Nanobody mutations against an anti-sigma factor antagonist from Chrysiogenaceae

Target (possibly one domain of the protein): MNKTVKNGVLVYQLAGEIEAKAGKALSSQIKTDLGSVAPSALLNFQDVTYMNSAGLRELIDIVKYCNKSGHKLKISNLPEDIREMFEFTNLTRVFAIFDTESQALASY

Starting nanobody, numbered sequentially like the target: QVQLQESGGGLVQAGGSLRLSCVASGRTLSKQDYVWFRQAPGKERKFVAAILDSLTLYAESVKGRFTISRDNAKNTVHLQMNSLKPEDTAVYYCHSWRSRGRLYYWGKGTQVTVSS

A model of the two together, with the target as the first chain:
């Protein structure tokens, strides 16, 4: 998992499969980083190849954490099959989703 | 090829209950993600509830009244609908997919009619 700071936002470059283990690792890292490093996070899914319901559960928990703590969490570059999962489950109303990283960064 | 068949619809008075079933048949995986949608006459199809493994999600208009559940042994998903209202009148569709391979399946629907 690669992290950079862009325009005051902590950008996570996610890759590979997001399942229970990877989702929990991401959640822990975000909670640590947002508590001490930056007020906002962006998850870039460009290199993500797969996500299951356990991974999605961890993403939902991260959004809940951010909403409660006043931090902004946004998502960009969803692969089509993952975007469809969000759409089928009506989660596009829960997550701030952008087509590109640049669009997401401009929205802060 | 997976076939989805909804059942359990019918006519019920407001305040009543119905239990919908969606049975998956054919040569497919026993573990899939399921969504119920509904479509009232002349309206767009709308999300009702989803079950993703152990994660359940509900439309705000049905929270507390509807419950989605799964019986993996029977390849069946249920939608328990309590405290039904006339605005719940619609054709209810079951939809299933696999997160890997992007396989999508739709049922033919079952009519639910709630009279006042």

All structures and outcomes were computed, and none was confirmed by experiment.

Step 1. The interface after R102P was predicted to be less stable than with the starting design, the first reference. Arg102 in the binder's CDR3 had packed against target Asp81, and the variant could not be placed with confidence. Proline removes a positive charge and restricts the backbone, and either change may have mattered.

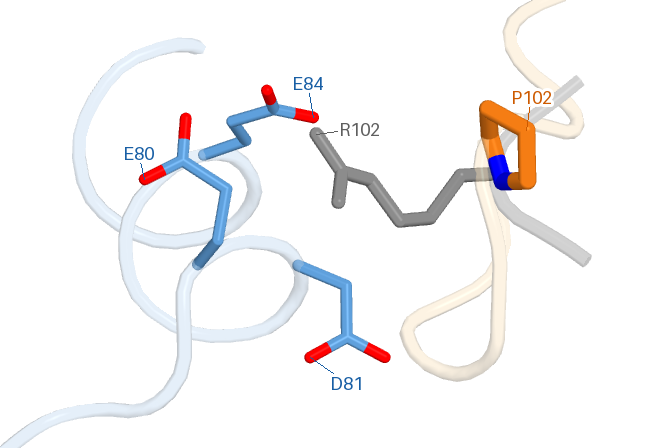
R102P near target Glu80, Asp81 and Glu84, with the old side chain gray, the new one orange and target residues blue. Each close-up shows one of several predicted models, with close polar atoms joined by dashes; a bond that most other predictions lack is treated as absent in the text.

Step 2. The complex bearing S54D + R100G was likely looser than with the reference. Ser54 in CDR2 had hydrogen-bonded to target Arg57, while Arg100 in CDR3 had formed a salt bridge with target Glu17 and rested against Tyr50. No reliable pose emerged, and the two effects could not be separated.

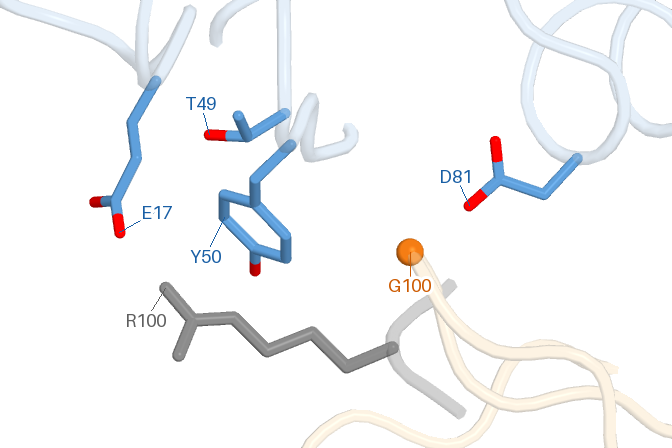
R100G near target Glu17, Tyr50 and Asp81.

Step 3. With S54D + S99N, predicted binding improved. Binder Asp54 turned the hydrogen bond with target Arg57 into a salt bridge. In CDR3, Ser99 had only grazed the target, whereas the longer Asn99 packed on target Tyr50 and hydrogen-bonded to the Met51 backbone. Either gain could have contributed, and both mutations entered the reference.

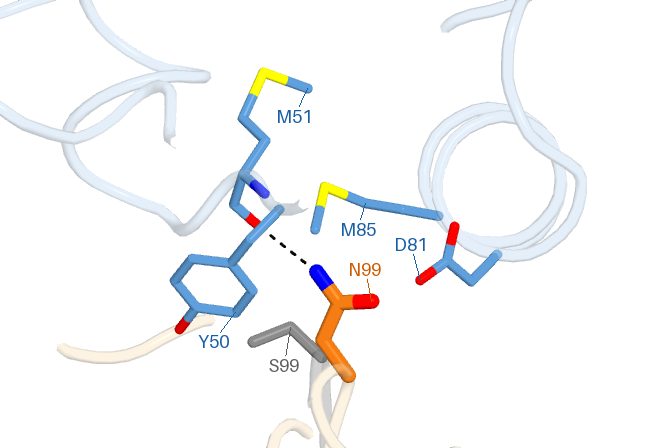
S99N near target Tyr50, Met51, Asp81 and Met85.

Step 4. Introducing R100G + Y104H was expected to give the target a looser partner. Binder Arg100 had engaged target Glu17 and Tyr50, and Tyr104, also in CDR3, had hydrogen-bonded to target Glu84 and packed on Phe88. The variant's pose was uncertain, leaving open which contacts survived.

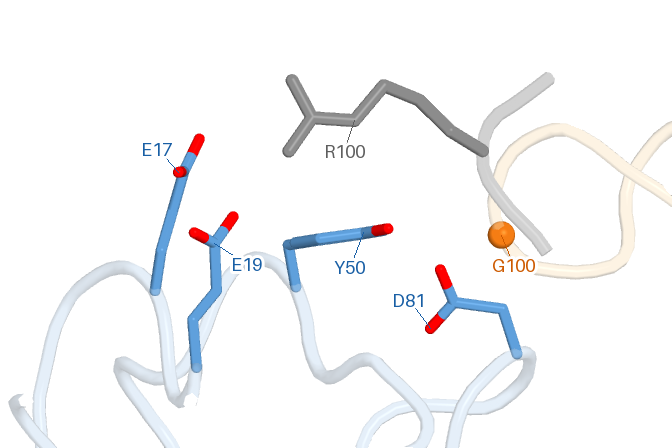
R100G, laid onto the reference pose, near target Glu17, Tyr50 and Asp81.

Step 5. Modelled binding with D53N worsened greatly. Asp53 in CDR2 had packed against and hydrogen-bonded to target Ser53, and the variant had no dependable pose. Asparagine is almost the same size but neutral, suggesting that the carboxylate mattered, perhaps as a stronger hydrogen-bond acceptor near the positively charged target Arg57.

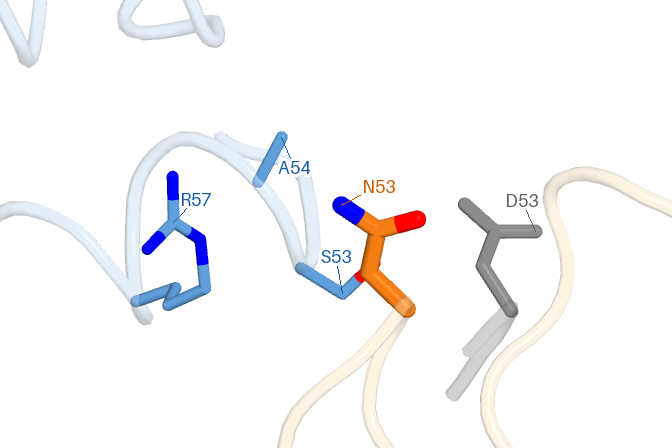
D53N near target Ser53, Ala54 and Arg57.

Step 6. The interface after D53Q + R100H was predicted to be far less stable, and its geometry was unresolved. The pair removed the binder carboxylate facing target Ser53 and the arginine paired with target Glu17. The result agreed with step 5, although the histidine may have shared responsibility.

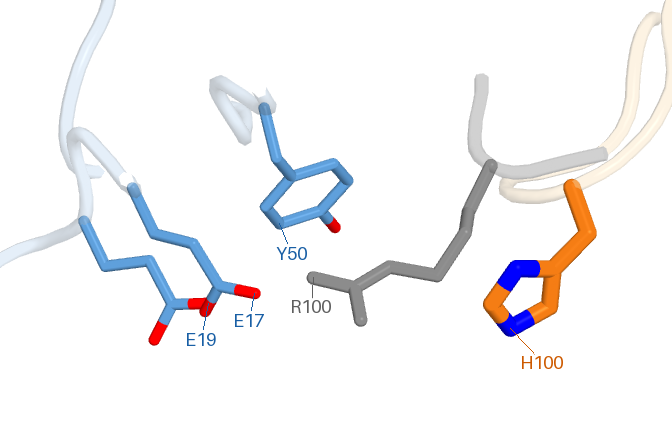
R100H, laid onto the reference pose, near target Glu17, Glu19 and Tyr50.

Step 7. The complex bearing D33Y was likely much tighter than with the reference. Asp33 in CDR1 had made no steady contact, whereas Tyr33 packed on target Ser53 and hydrogen-bonded to its backbone. A long aromatic side chain with a polar tip apparently bridged a gap that aspartate could not. D33Y was carried forward.

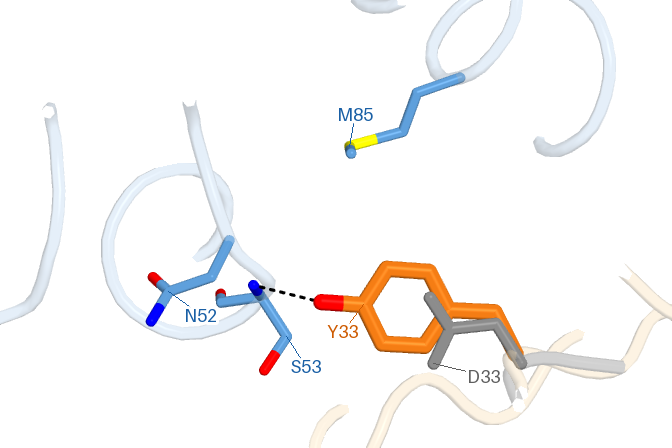
D33Y near target Asn52, Ser53 and Met85.

Step 8. For L52Y + W97V, computed binding fell sharply, and no trustworthy pose was found. Leu52 in CDR2 had packed on target Met85 and Thr89, and Trp97 in CDR3 on Met85 and Phe88. Enlarging one side chain while shrinking the other plausibly spoiled the fit to this largely nonpolar patch.

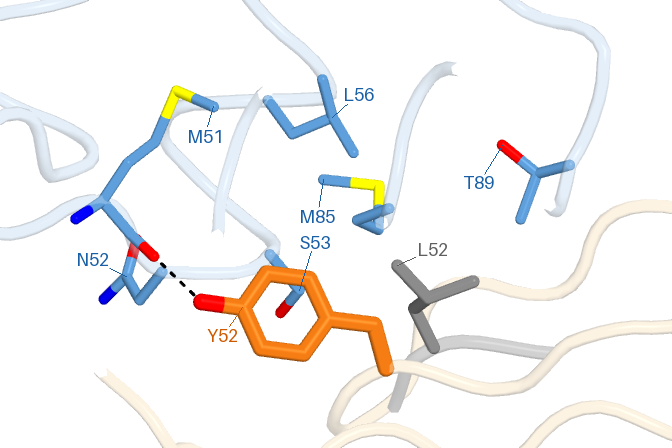
L52Y near target Leu56, Met85 and Thr89.

Step 9. L52E was expected to make the binder a far looser partner, and the variant could not be reliably positioned. It put a carboxylate where binder Leu52 had lain against target Met85 and Thr89. Burying a charge there would probably cost hydration without supplying an opposite charge in return.

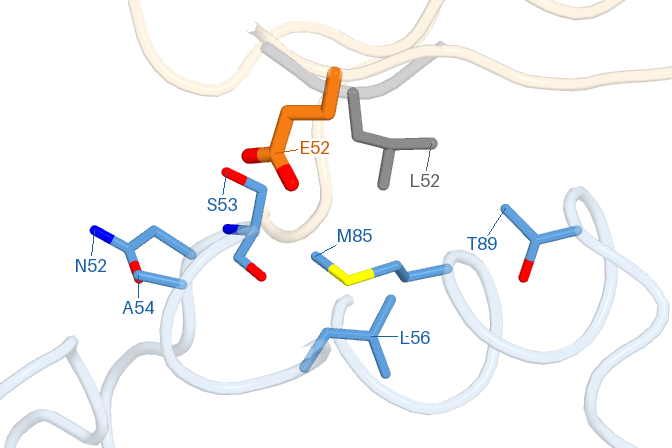
L52E, laid onto the reference pose, near target Leu56, Met85 and Thr89.

Step 10. Predicted binding with R100S worsened greatly. Binder Ser100 made no lasting contact, whereas arginine had reached target Glu17 and Tyr50. Those losses may have contributed, but the contacts could not distinguish a need for arginine from an effect of serine on the loop.

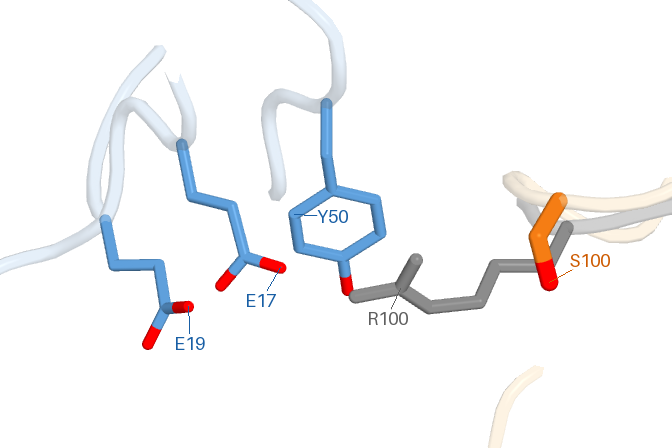
R100S near target Glu17, Glu19 and Tyr50.

Step 11. The interface after Y33R + Y104R was far less stable in the model. Binder Arg33 hydrogen-bonded to the backbone of target Met51 instead of Ser53, and binder Leu55 gained packing on Ser53. Binder Arg104 formed a salt bridge with target Glu84 but no longer packed on Phe88, and binder Arg102 lost its own bridge to Glu84. The new polar contacts apparently did not compensate for two lost aromatic rings.

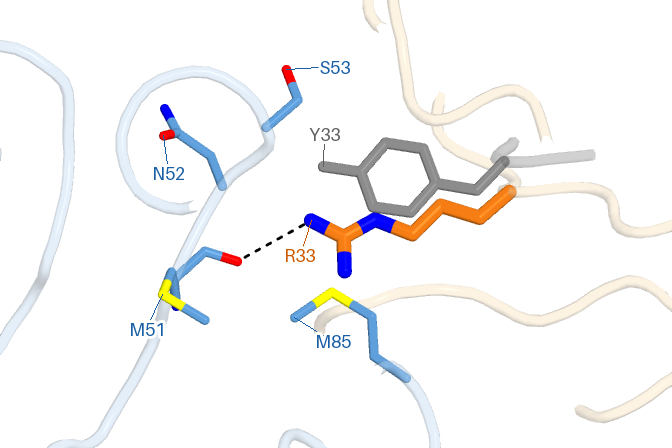
Y33R near target Met51, Ser53 and Met85.

Step 12. The complex bearing W97I + Y104W was likely much looser than with the reference. Both original binder residues had packed on target Phe88, with Trp97 also touching Met85 and Tyr104 bonding to Glu84. Isoleucine offers less surface and tryptophan lacks the hydroxyl, but without a credible pose these explanations remained tentative.

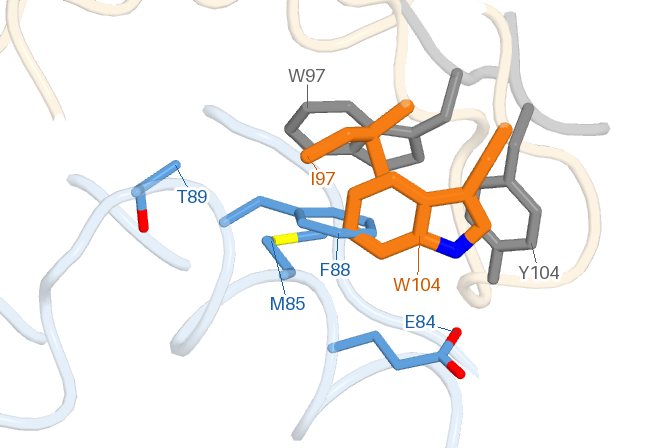
W97I + Y104W, laid onto the reference pose, near target Glu84, Met85, Phe88 and Thr89.

Step 13. With Y33N, predicted binding worsened. Binder Asn33 lost both contacts with target Ser53, presumably because, like aspartate, it was too short. Elsewhere, binder Trp97 gained packing on target Thr89, and binder Asn99 gained packing on target Met85 while losing a hydrogen bond to Tyr50.

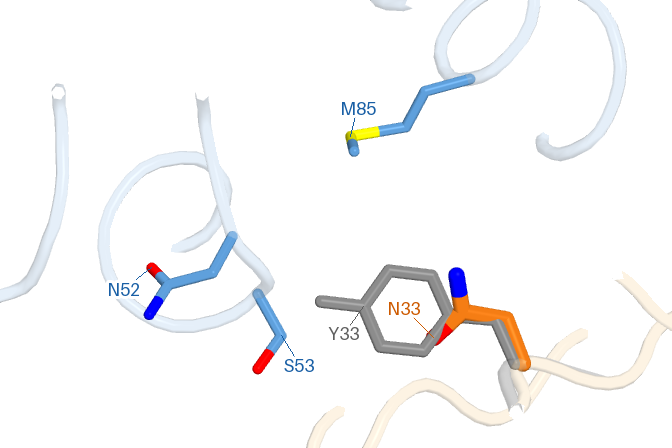
Y33N near target Asn52, Ser53 and Met85.

Step 14. Y104W alone was expected to give the target a looser partner. Binder Trp104 packed on target Glu84 and Phe88 but lacked tyrosine's hydrogen bond to Glu84, suggesting that aromatic bulk was insufficient. The steeper decline in step 12 therefore implicated W97I as well.

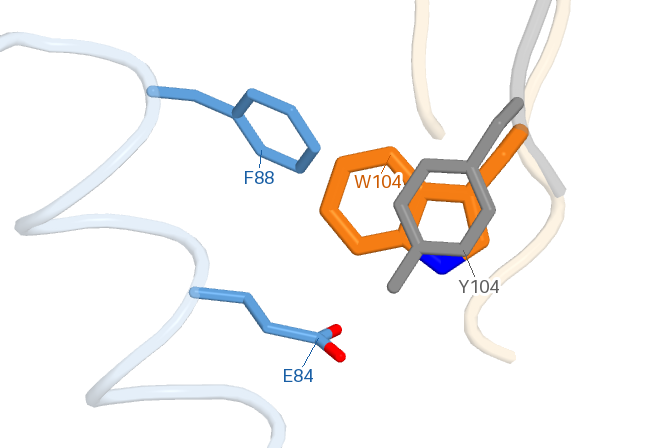
Y104W near target Glu84 and Phe88.

Step 15. Computed binding with L55G + Y104D worsened greatly, and the binder adopted a different pose. Leu55 in CDR2 had packed on target Leu56 and Arg57, whereas glycine only brushed Ser53. Binder Asp104 held no steady contact. Lost packing and repulsion from target Glu84 were both possible causes.

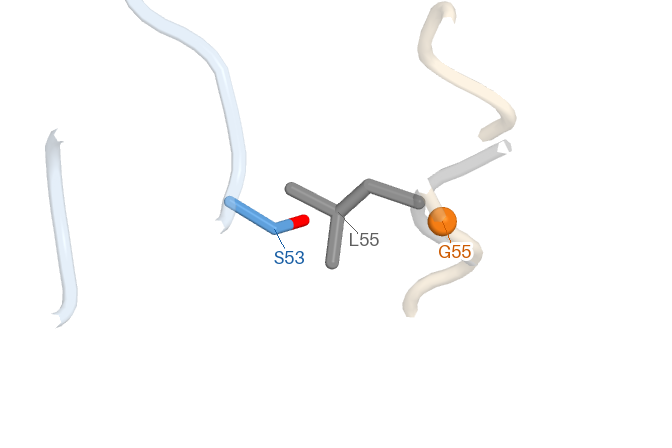
L55G near target Ser53, with the old binder laid onto the new pose.

Step 16. The interface after R100G + Y104H was predicted to be more stable, and the variant became the reference. Binder His104 kept the hydrogen bond to target Glu84 and the packing on Phe88. Binder Gly100 gave up target Glu17 and Tyr50 and only skimmed Asp81, so the salt bridge was dispensable here. The contacts did not explain the gain, and neither mutation was isolated. The same pair had fared worse in step 4, before D33Y, suggesting that binder Tyr33 provided an anchor that let it help.

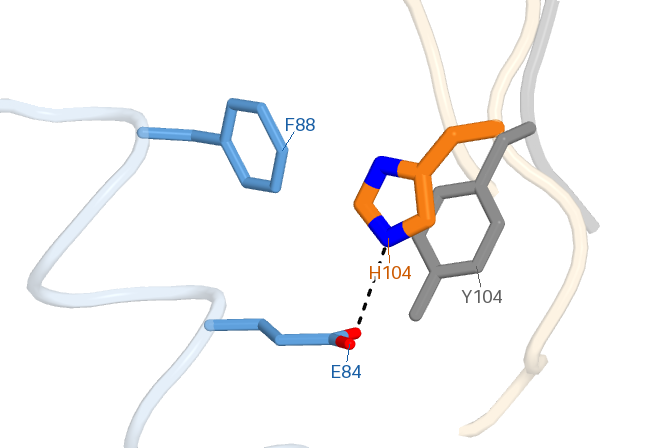
Y104H near target Glu84 and Phe88.

Step 17. The complex bearing L55E + G100K was likely far looser than with the reference, and its pose was unreliable. Glutamate replaced the binder leucine lying against target Leu56 and Arg57, while lysine replaced a glycine that had scarcely met the target. Lost nonpolar packing would fit step 15, although reduced CDR3 flexibility was another possibility.

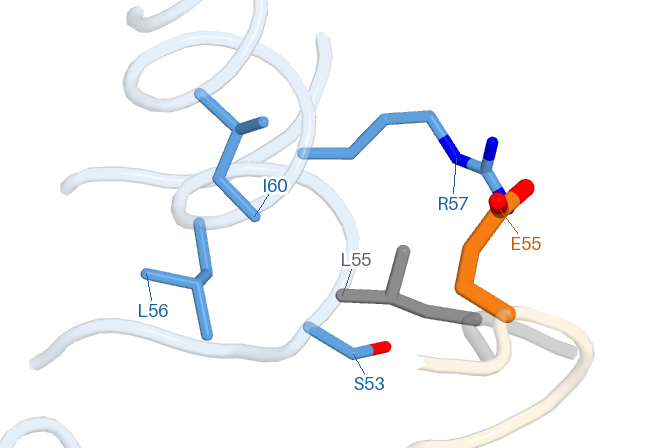
L55E, laid onto the reference pose, near target Leu56, Arg57 and Ile60.

Step 18. For Y33F + D53E, modelled binding worsened. Binder Phe33, lacking the hydroxyl, left target Ser53 and packed on Met85, which binder Trp97 no longer touched. Binder Glu53 kept its contacts with target Ser53 and added a hydrogen bond to that residue's backbone, and the backbone of binder Leu52 also bonded to it. These additions apparently did not offset the rearrangement, for which neither mutation could be singled out.

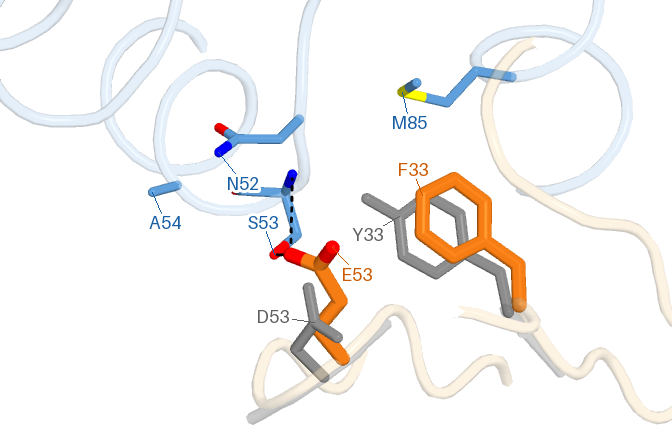
Y33F + D53E near target Asn52, Ser53 and Met85.

The best design came from step 16 and carried D33Y + S54D + S99N + R100G + Y104H. Its interface was modelled with confidence, and it was predicted to bind far better than the starting nanobody.

Final sequence: QVQLQESGGGLVQAGGSLRLSCVASGRTLSKQYYVWFRQAPGKERKFVAAILDDLTLYAESVKGRFTISRDNAKNTVHLQMNSLKPEDTAVYYCHSWRNGGRLHYWGKGTQVTVSS

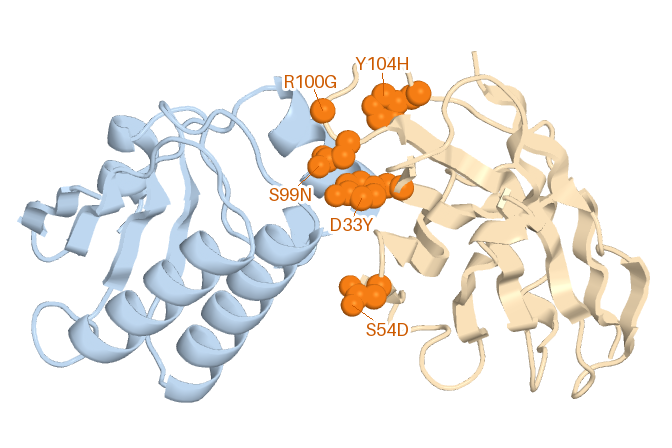
The final complex, with the target pale blue, the binder pale orange and side chains differing from the start as orange spheres.

Overall, the predictions favored nonpolar coverage of target Met85, Phe88, Thr89 and Leu91, supplied by binder Phe37, Phe47, Leu52, Leu57, His95 and Trp97, with Leu55 against target Leu56 and Arg57. Around this core they favored tyrosine at binder position 33 and aspartate at 53, both engaging target Ser53. Binder Asp54, paired with target Arg57, and Asn99, bonded to the target's Tyr50–Met51 loop, were supported as a pair. Position 104 suited a ring able both to pack on target Phe88 and to hydrogen-bond to Glu84, as tyrosine and histidine did. Glycine at 100 was favored only alongside Tyr33 and His104.

The predictions argued against short polar residues at binder position 33, a negative charge at 52, a neutral amide at 53, serine at 100, proline at 102 and tryptophan at 104. Replacing binder Leu55 or Trp97 was also disfavored, although that evidence came only from paired mutations.